# Designing a minibinder for a Pseudomonadota OB-fold protein

The target is a nucleic acid binding OB-fold protein, tRNA/helicase-type, from Pseudomonadota.

Target sequence: MKKMLLGVALAGLLGLSGCDYLPFGFTPVKEIMTSPAQFEGKEVRVKGKVKDIVKVPLVDLKLYVLDDGSGEVTVVAGESLPAVNETVTVKGVVESMAIMGGESIGLRIKEKKRF

Starting binder: GSRKKRFFQTVFSIAVEKFFEKYEERRRAAGGEDEEEVEREFMREFRRLMRFFYEMRNNGNFSAFFAQ

This is the structural model for those sequences.
């Protein structure tokens, strides 16, 4: 009771982040893309469809585009790439190269785990 | 569209960052004696990387390109 009440109170106090604290814990891609400074360095969970993949030569870099219906975000894959059109859940950390005036350069999710 | 452009720009920026990190580590490991060879390898590999991105930007069929 006390712990649940504290969680509800914190969500209510923030007022703008209620959906981010729901039991399923999926963050809409649109929220990440429109507020990159708020998410920089934060672990997120996103569910969506893989739209594109790329393996870059010389630098051991594997990336894909994840589309959750609200937007598209680039994910830096770990050991393997998913298939195009596959639906995946990604737990990872939001990163960027630079954030200036609410805009970002190189915004991506560094994949920790893919389900 | 802007979503493909954003993906390209993101891939490009991350790749360039990782390439310079790789080069700096290689240069540091080589010391002074192999500096000219390290620079030649850097230029050769950088040209290959830029060709990859030129082709990626100019080709409409990413699937065929990424199948390599």
């Amino acid at each position: 009771m006390k712990k649940m009440l504290l969680g509800v109170a914190l969500a209510g106090l923030l007022g703008l982040s209620g959906c981010d604290y729901l039991p399923f814990g999926f963050t809409p891609v649109k929220e990440i893309m429109t507020s990159p400074a708020q998410f920089e360095g934060k672990e997120v969970r996103v569910k969506g469809k893989v739209k594109d993949i790329v393996k870059v030569p010389l630098v051991d870099l594997k990336l894909y585009v994840l589309d959750d219906g609200s937007g598209e975000v680039t994910v830096v894959a770990g050991e393997s790439l998913p298939a195009v059109n596959e639906t995946v859940t990604v737990k990872g950390v939001v990163e960027s190269m630079a954030i200036m005036g609410g805009e970002s350069i190189g915004l991506r999710i560094k994949e920790k785990k893919r389900f | 569209g802007s979503r493909k452009k954003r993906f390209f720009q993101t891939v490009f920026s991350i790749a360039v960052e990782k390439f310079f990190e790789k080069y700096e580590e290689r240069r540091r490991a080589a010391g002074g004696e192999d500096e000219e060879e390290v620079e030649r390898e850097f230029m050769r590999e950088f040209r290959r990387l830029m060709r990859f991105f030129y082709e990626m930007r100019n080709n409409g069929n990413f699937s065929a390109f990424f199948a390599q």

All structures and binding outcomes here are computed predictions, not measurements.

## 1. Lys18→His/Leu49→Phe

How does this mutant compare with its parent, the best design so far? It comes out behind in the prediction, and the starting design is kept. In the binder's first helix, His18 meets the target's Val59 and Leu61 as lysine did. In the second, Leu49 grazed target residues Val56, Pro57 and Leu58, whereas Phe49 settles against Leu58. The binder's Met56 loses the target's Val54, so the larger ring may disturb neighbouring packing.

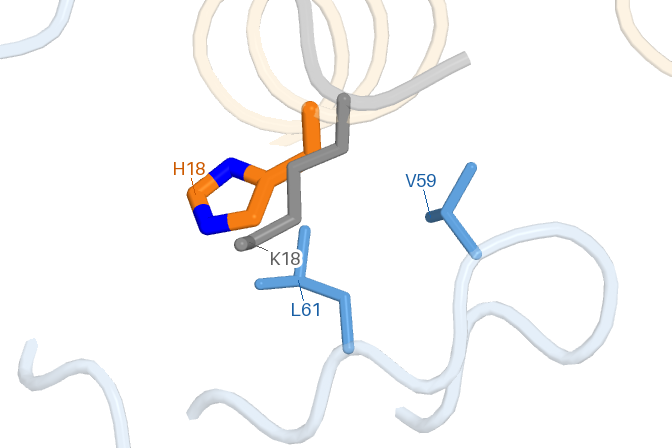
Lys18→His beside the target's Val59 and Leu61, with the old side chain gray, the new one orange and target residues blue. Only one of the repeated predictions is pictured each time, with dashes for its possible hydrogen bonds; some don't hold up in repeat predictions, and the text doesn't count them.

## 2. Thr10→His/Lys22→Phe

What do two rings in the first helix do? The modelled interface deteriorates, and the parent stays. His10 trades threonine's packing against the target's Thr74 and Gly106 for a hydrogen bond to Thr74. Lys22 donated a hydrogen bond to the backbone of the target's Leu58, which phenylalanine's side chain cannot do, and Phe22 finds no lasting contact. That missing bond is one plausible cost.

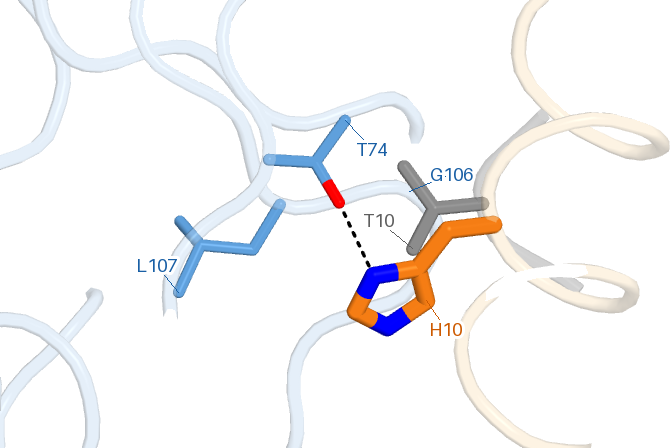
Thr10→His with the target's Thr74, Gly106 and Leu107.

## 3. Arg3→Ile/Lys18→Met

Does replacing two positive charges with nonpolar side chains matter? Predicted affinity hardly moves, so neither edit is kept. Ile3 retains arginine's contact with the target's Glu72 and adds Val65. Met18 lies against the target's Val59 and Leu61, much like lysine's carbon chain. Losses elsewhere, including the salt bridge from binder Glu17 to target Arg108, may offset any gain.

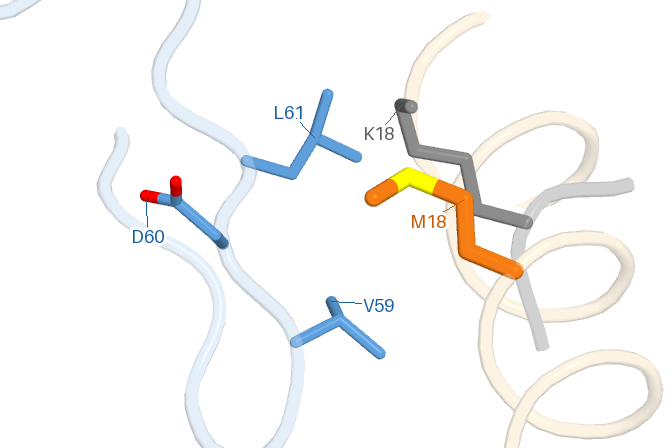
Lys18→Met with the target's Val59, Asp60 and Leu61.

## 4. Arg3→Asn/Phe7→Gln/Phe62→Ala

What happens when three large side chains shrink? The mutant scores level with the parent, which remains. Asn3 only brushes the target's Glu72, and Ala62 gives up a faint contact with its Asp52. Phe7 covered target residues Asp52, Val54, Tyr64, Val65 and Thr74. Gln7 keeps only Val65 but hydrogen-bonds to Glu72, perhaps compensating for the lost packing.

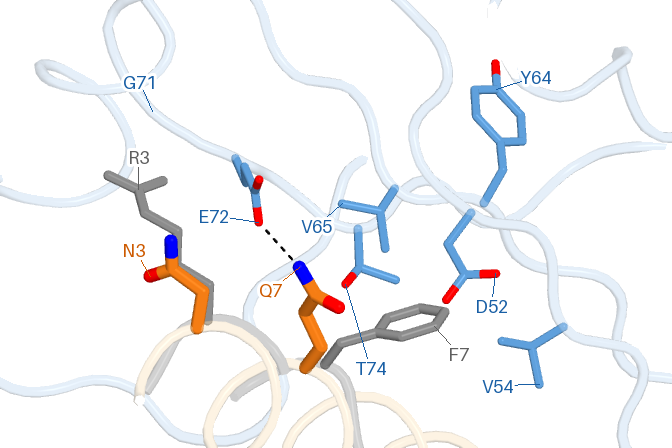
Phe7→Gln and Arg3→Asn with target residues including Val54, Val65 and Glu72.

## 5. Ile14→Leu/Ala15→Leu

How do adjacent leucines in the first helix fare? Predicted affinity decreases sharply, and both edits are dropped. Ile14 lay against the target's Leu61, Leu63 and Arg108, while Ala15 sat just within reach of its Val56, Val59 and Leu61. The mutant cannot be placed reliably on the target. Crowding is a possible cause, since leucine needs much more room than alanine.

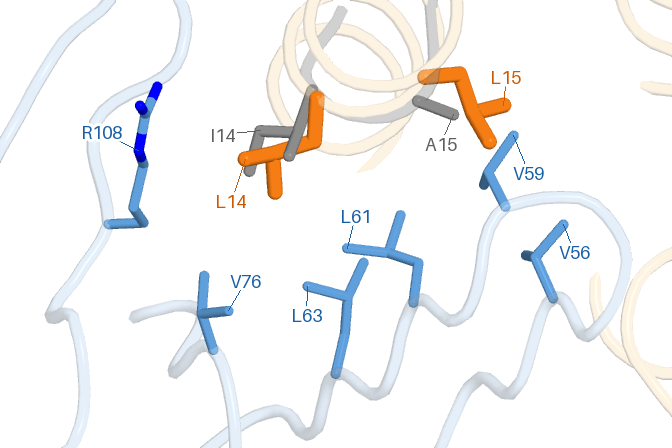
Ile14→Leu and Ala15→Leu with target residues including Val59, Leu61 and Leu63.

## 6. Phe7→Tyr/Phe62→Tyr/Phe66→Leu

What follows from changing three phenylalanines? The result is a poorer predicted binder and is set aside. Of Phe7's partners on the target, Tyr7 keeps only Val54 and Val65, so its added hydroxyl may shift the ring. In the third helix, Tyr62 skims the target's Asp52 as before, and Leu66 holds the target's Ile53 but loses Val54.

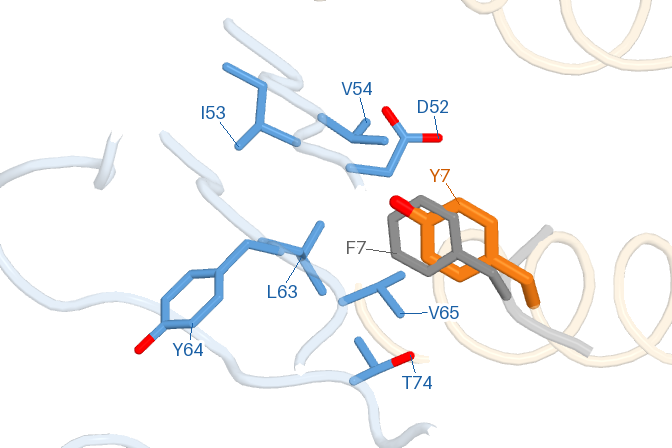
Phe7→Tyr with target residues including Val54, Tyr64, Val65 and Thr74.

## 7. Glu45→Ala/Phe53→Met

Do these second-helix edits shift the balance? The prediction is essentially unchanged, as is the parent. Position 45 stays at the fringe of the target's Leu58, while Met53 loses phenylalanine's contact with the target's Val56. New packing elsewhere, including binder Leu49 against target Leu58, may make up the difference.

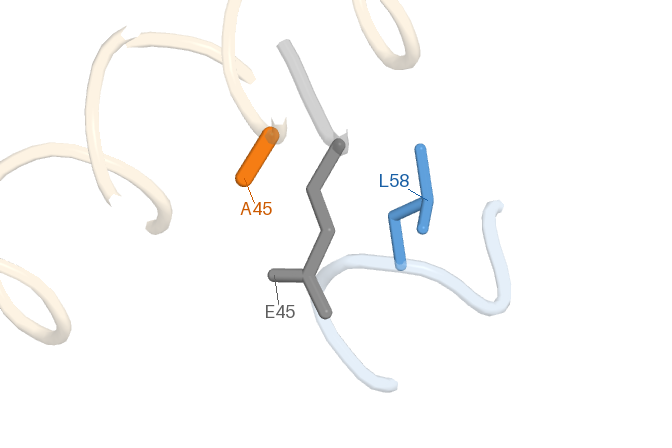
Glu45→Ala beside the target's Leu58.

## 8. Ala15→Met/Lys18→Arg

How does the binder respond to longer side chains here? It falls far behind in the prediction, and the parent is retained. Ala15 and Lys18 both faced the target's loop around Val59 and Leu61, but the mutant has no dependable binding position. Both mutants that enlarge Ala15 have fared badly, suggesting tight space, although neither changed it alone.

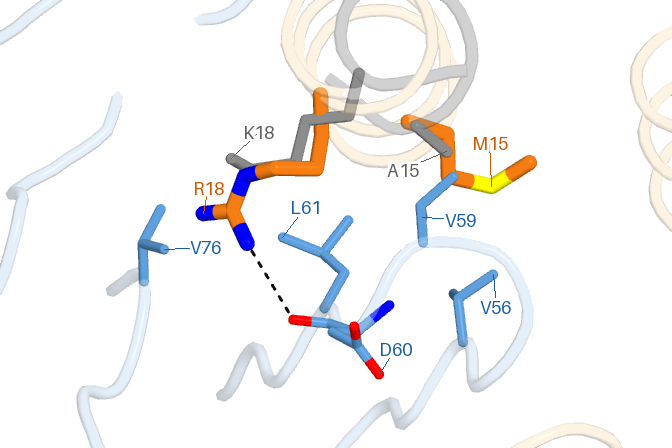
Lys18→Arg and Ala15→Met with target residues including Val56, Val59 and Leu61.

## 9. Phe7→Tyr/Lys22→Met/Phe66→Tyr

What about two tyrosines and a methionine? This mutant scores below the parent and is discarded. Tyr7 again loses the target's Tyr64 and Thr74, and Tyr66 loses its hold on the target's Ile53 and Val54. Met22 touches the target's Val59 but cannot supply lysine's hydrogen bond to the Leu58 backbone. Any of these losses could contribute.

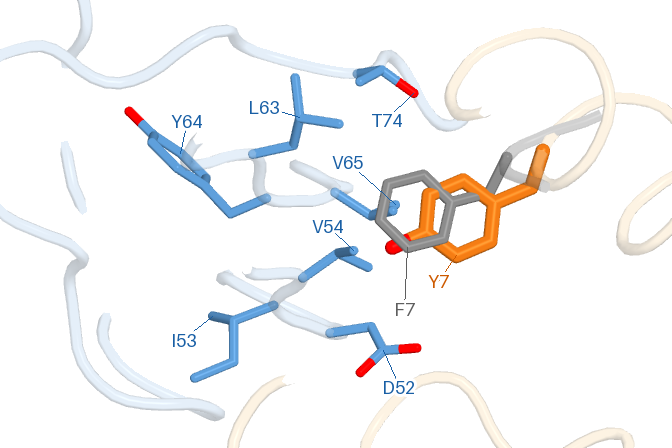
Phe7→Tyr with target residues including Asp52, Val54 and Val65.

## 10. Val11→Ala/Phe19→Leu/Leu49→Arg

What comes of trimming two nonpolar residues and adding a charge? The modelled interface deteriorates severely, so the parent stands. Val11 met the target's Val54 and Leu63, Phe19 met its Val59, and Leu49 bordered its Val56–Leu58 stretch. No trustworthy arrangement emerges for the mutant. Less packing and a charge beside this greasy loop are both possible causes.

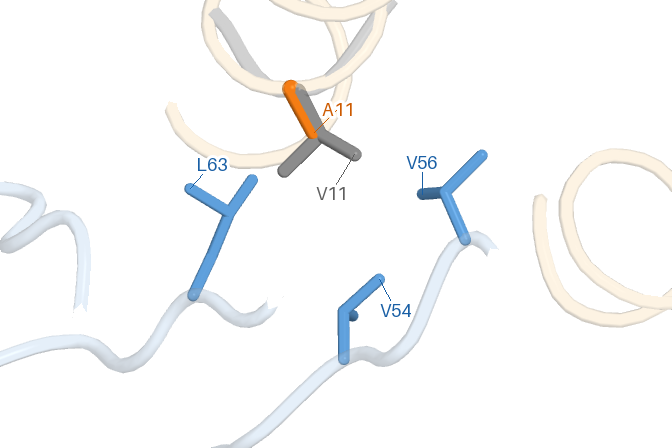
Val11→Ala with the target's Val54, Val56 and Leu63.

## 11. Arg3→Glu/Ile14→Leu

What does a charge reversal paired with an isomer swap do? Predicted affinity increases, and this mutant becomes the parent. Leu14 keeps the target's Leu61 and Arg108 and exchanges Leu63 for Met97, a flexible, nonpolar partner that may suit leucine's shape. Glu3 lies against the target's like-charged Glu72, and binder Glu17 loses its salt bridge to target Arg108, so charge pairing does not explain the gain. Leu14 is evidently tolerated here, which points toward Leu15 as the difficulty in mutant 5.

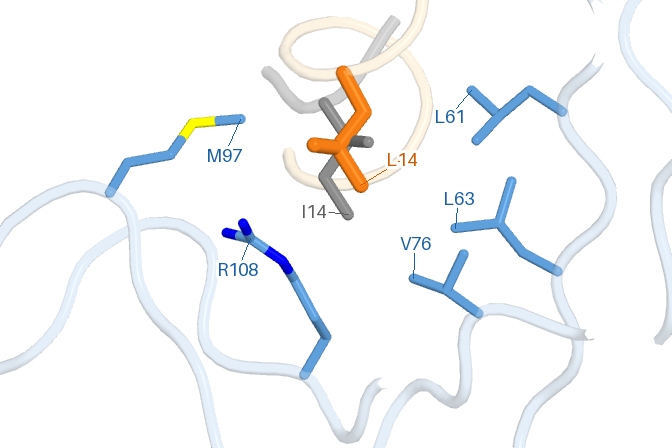
Ile14→Leu with target residues including Leu61, Leu63, Met97 and Arg108.

## 12. Leu14→Phe/Glu45→Lys/Phe52→Leu

How does this combination compare with the new parent? It is a much poorer predicted binder, and none of its edits is kept. In the parent, Leu14 sits among the target's Leu61, Met97 and Arg108, Glu45 meets its Leu58, and Phe52 spans its Val54, Val56 and Pro57. The mutant's placement is too uncertain to read. A ring may crowd position 14, or leucine may cover too little at 52.

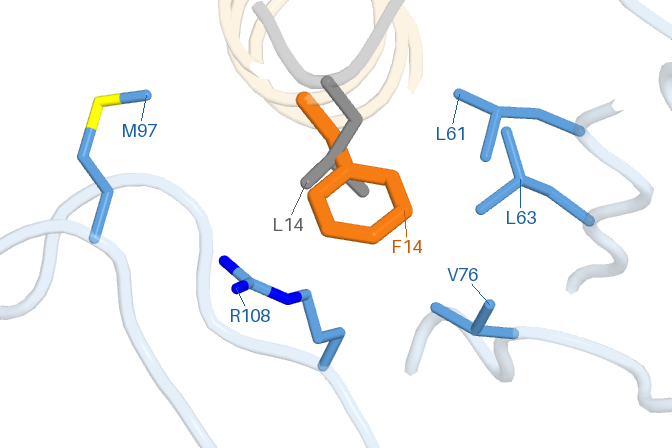
Leu14→Phe with target residues including Leu61, Met97 and Arg108.

## 13. Val11→Thr/Phe66→Ala

What happens with less hydrophobic residues at these positions? The mutant comes out ahead in the prediction and takes over as parent. Threonine, branched like valine, preserves the contact with the target's Leu63. Ala66 still reaches the target's Val54, so the ring appears dispensable. Binder Thr10 loses target Thr74, and the contacts offer no clear reason for the gain.

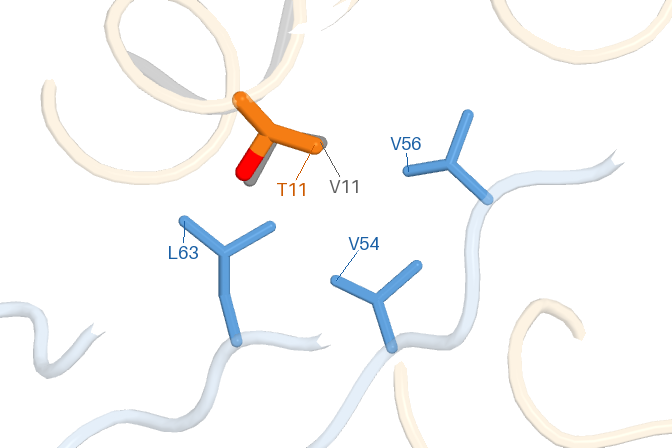
Val11→Thr with the target's Val54, Val56 and Leu63.

## 14. Glu17→Arg/Phe62→Tyr/Ser63→Ala

Does reversing a charge and editing the third helix make a difference? The prediction is about even, and the parent carries on. Glu17 only grazed the target's Met97, while Arg17 approaches its like-charged Arg108. Tyr62 rests against the target's Asp52 as phenylalanine did, but Ala63 loses the backbone hydrogen bond to that residue. Neither apparent drawback shows in the combined outcome.

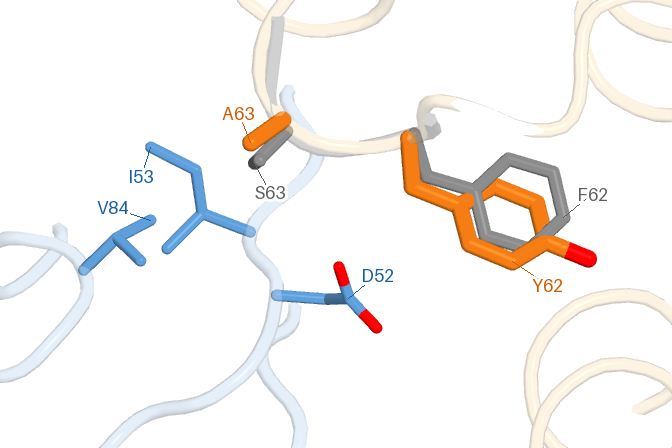
Phe62→Tyr and Ser63→Ala with the target's Asp52, Ile53 and Val84.

## 15. Glu17→Arg/Val38→Ile/Arg48→Glu

How does Arg17 fare alongside two second-helix edits? The modelled interface improves, and all three edits pass into a new parent. Arg17 again sits near the target's Arg108, and position 38 makes no persistent target contact before or after. Glu48 lies against the target's Leu58 as arginine did, probably through its carbon chain. A new salt bridge from binder Lys4 to target Asp52 may help, but no single edit can be credited.

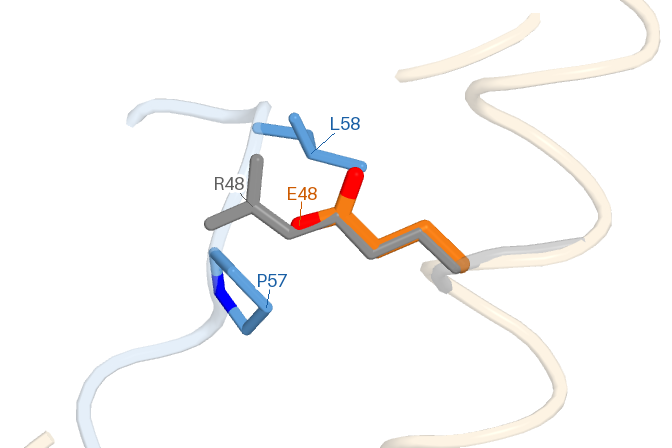
Arg48→Glu with the target's Pro57 and Leu58.

## 16. Glu3→Asp/Phe52→Leu

What is the effect of two modest reductions in size? The mutant scores far below the parent in the prediction and is not kept. Asp3 stays against the target's Glu72. Leu52, however, gives up the ring's packing with the target's Val54, Val56 and Pro57 and merely skims Leu58. The Lys4 salt bridge also disappears, and new contacts elsewhere do not appear to compensate. Mutant 12 shared Phe52→Leu, making the missing ring the likeliest cause.

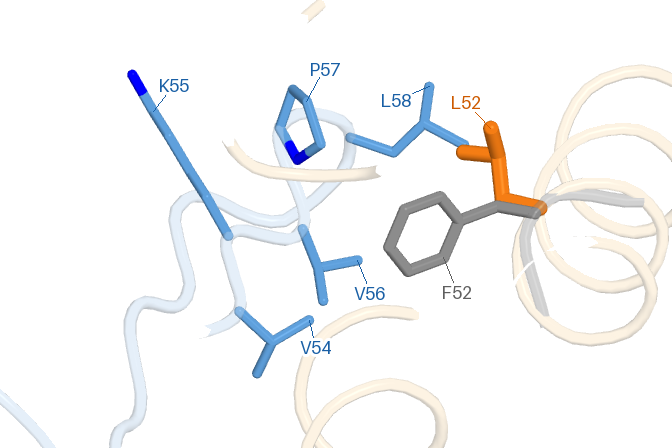
Phe52→Leu with target residues including Val54, Val56, Pro57 and Leu58.

## The final design and what the target wants

Mutant 15 is the best overall, with a confidently modelled interface and far better predicted binding than the start. It carries Arg3→Glu/Val11→Thr/Ile14→Leu/Glu17→Arg/Val38→Ile/Arg48→Glu/Phe66→Ala.

Final binder: GSEKKRFFQTTFSLAVRKFFEKYEERRRAAGGEDEEEIEREFMREFRELMRFFYEMRNNGNFSAFAAQ

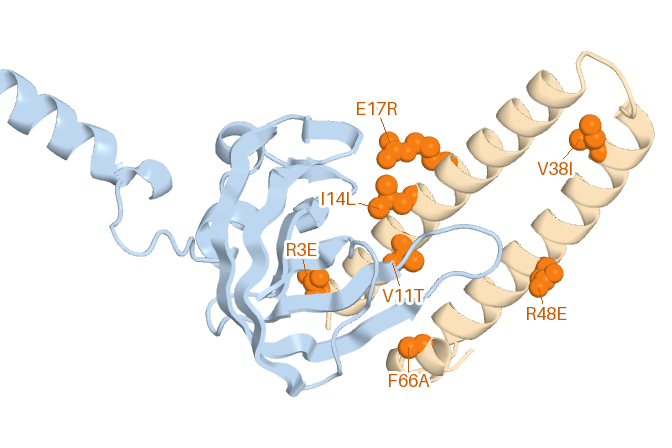
The final complex, with the target pale blue, the binder pale orange and side chains that differ from the start as orange spheres.

The predictions favor a largely nonpolar interface, though every lesson comes from combined edits. Along the target's strands, they favor Phe7 over Val54, Tyr64, Val65 and Thr74, although glutamine was tolerated in one combination. They also favor a small branched residue at binder position 11 against target Leu63, and leucine at 14 among target Leu61, Met97 and Arg108.

Around the target's Val56–Leu61 loop, they favor an aromatic ring at binder position 52, a small residue at 15, and a long chain such as lysine or methionine at 18. Polar anchors sit at the edges, with binder Lys22 bonding to the target's Leu58 backbone and binder Lys4 and Ser63 engaging its Asp52. Binder position 66 can be small, and charge matching at 3 and 17 seems unnecessary.

On this evidence, avoid enlarging Ala15, shrinking Phe52 to leucine, placing tyrosine at 7 or removing Lys22's hydrogen bond. Treat Phe14, Ala11, Leu19 and Arg49 with caution, since each appeared only in a mutant predicted to bind far more weakly.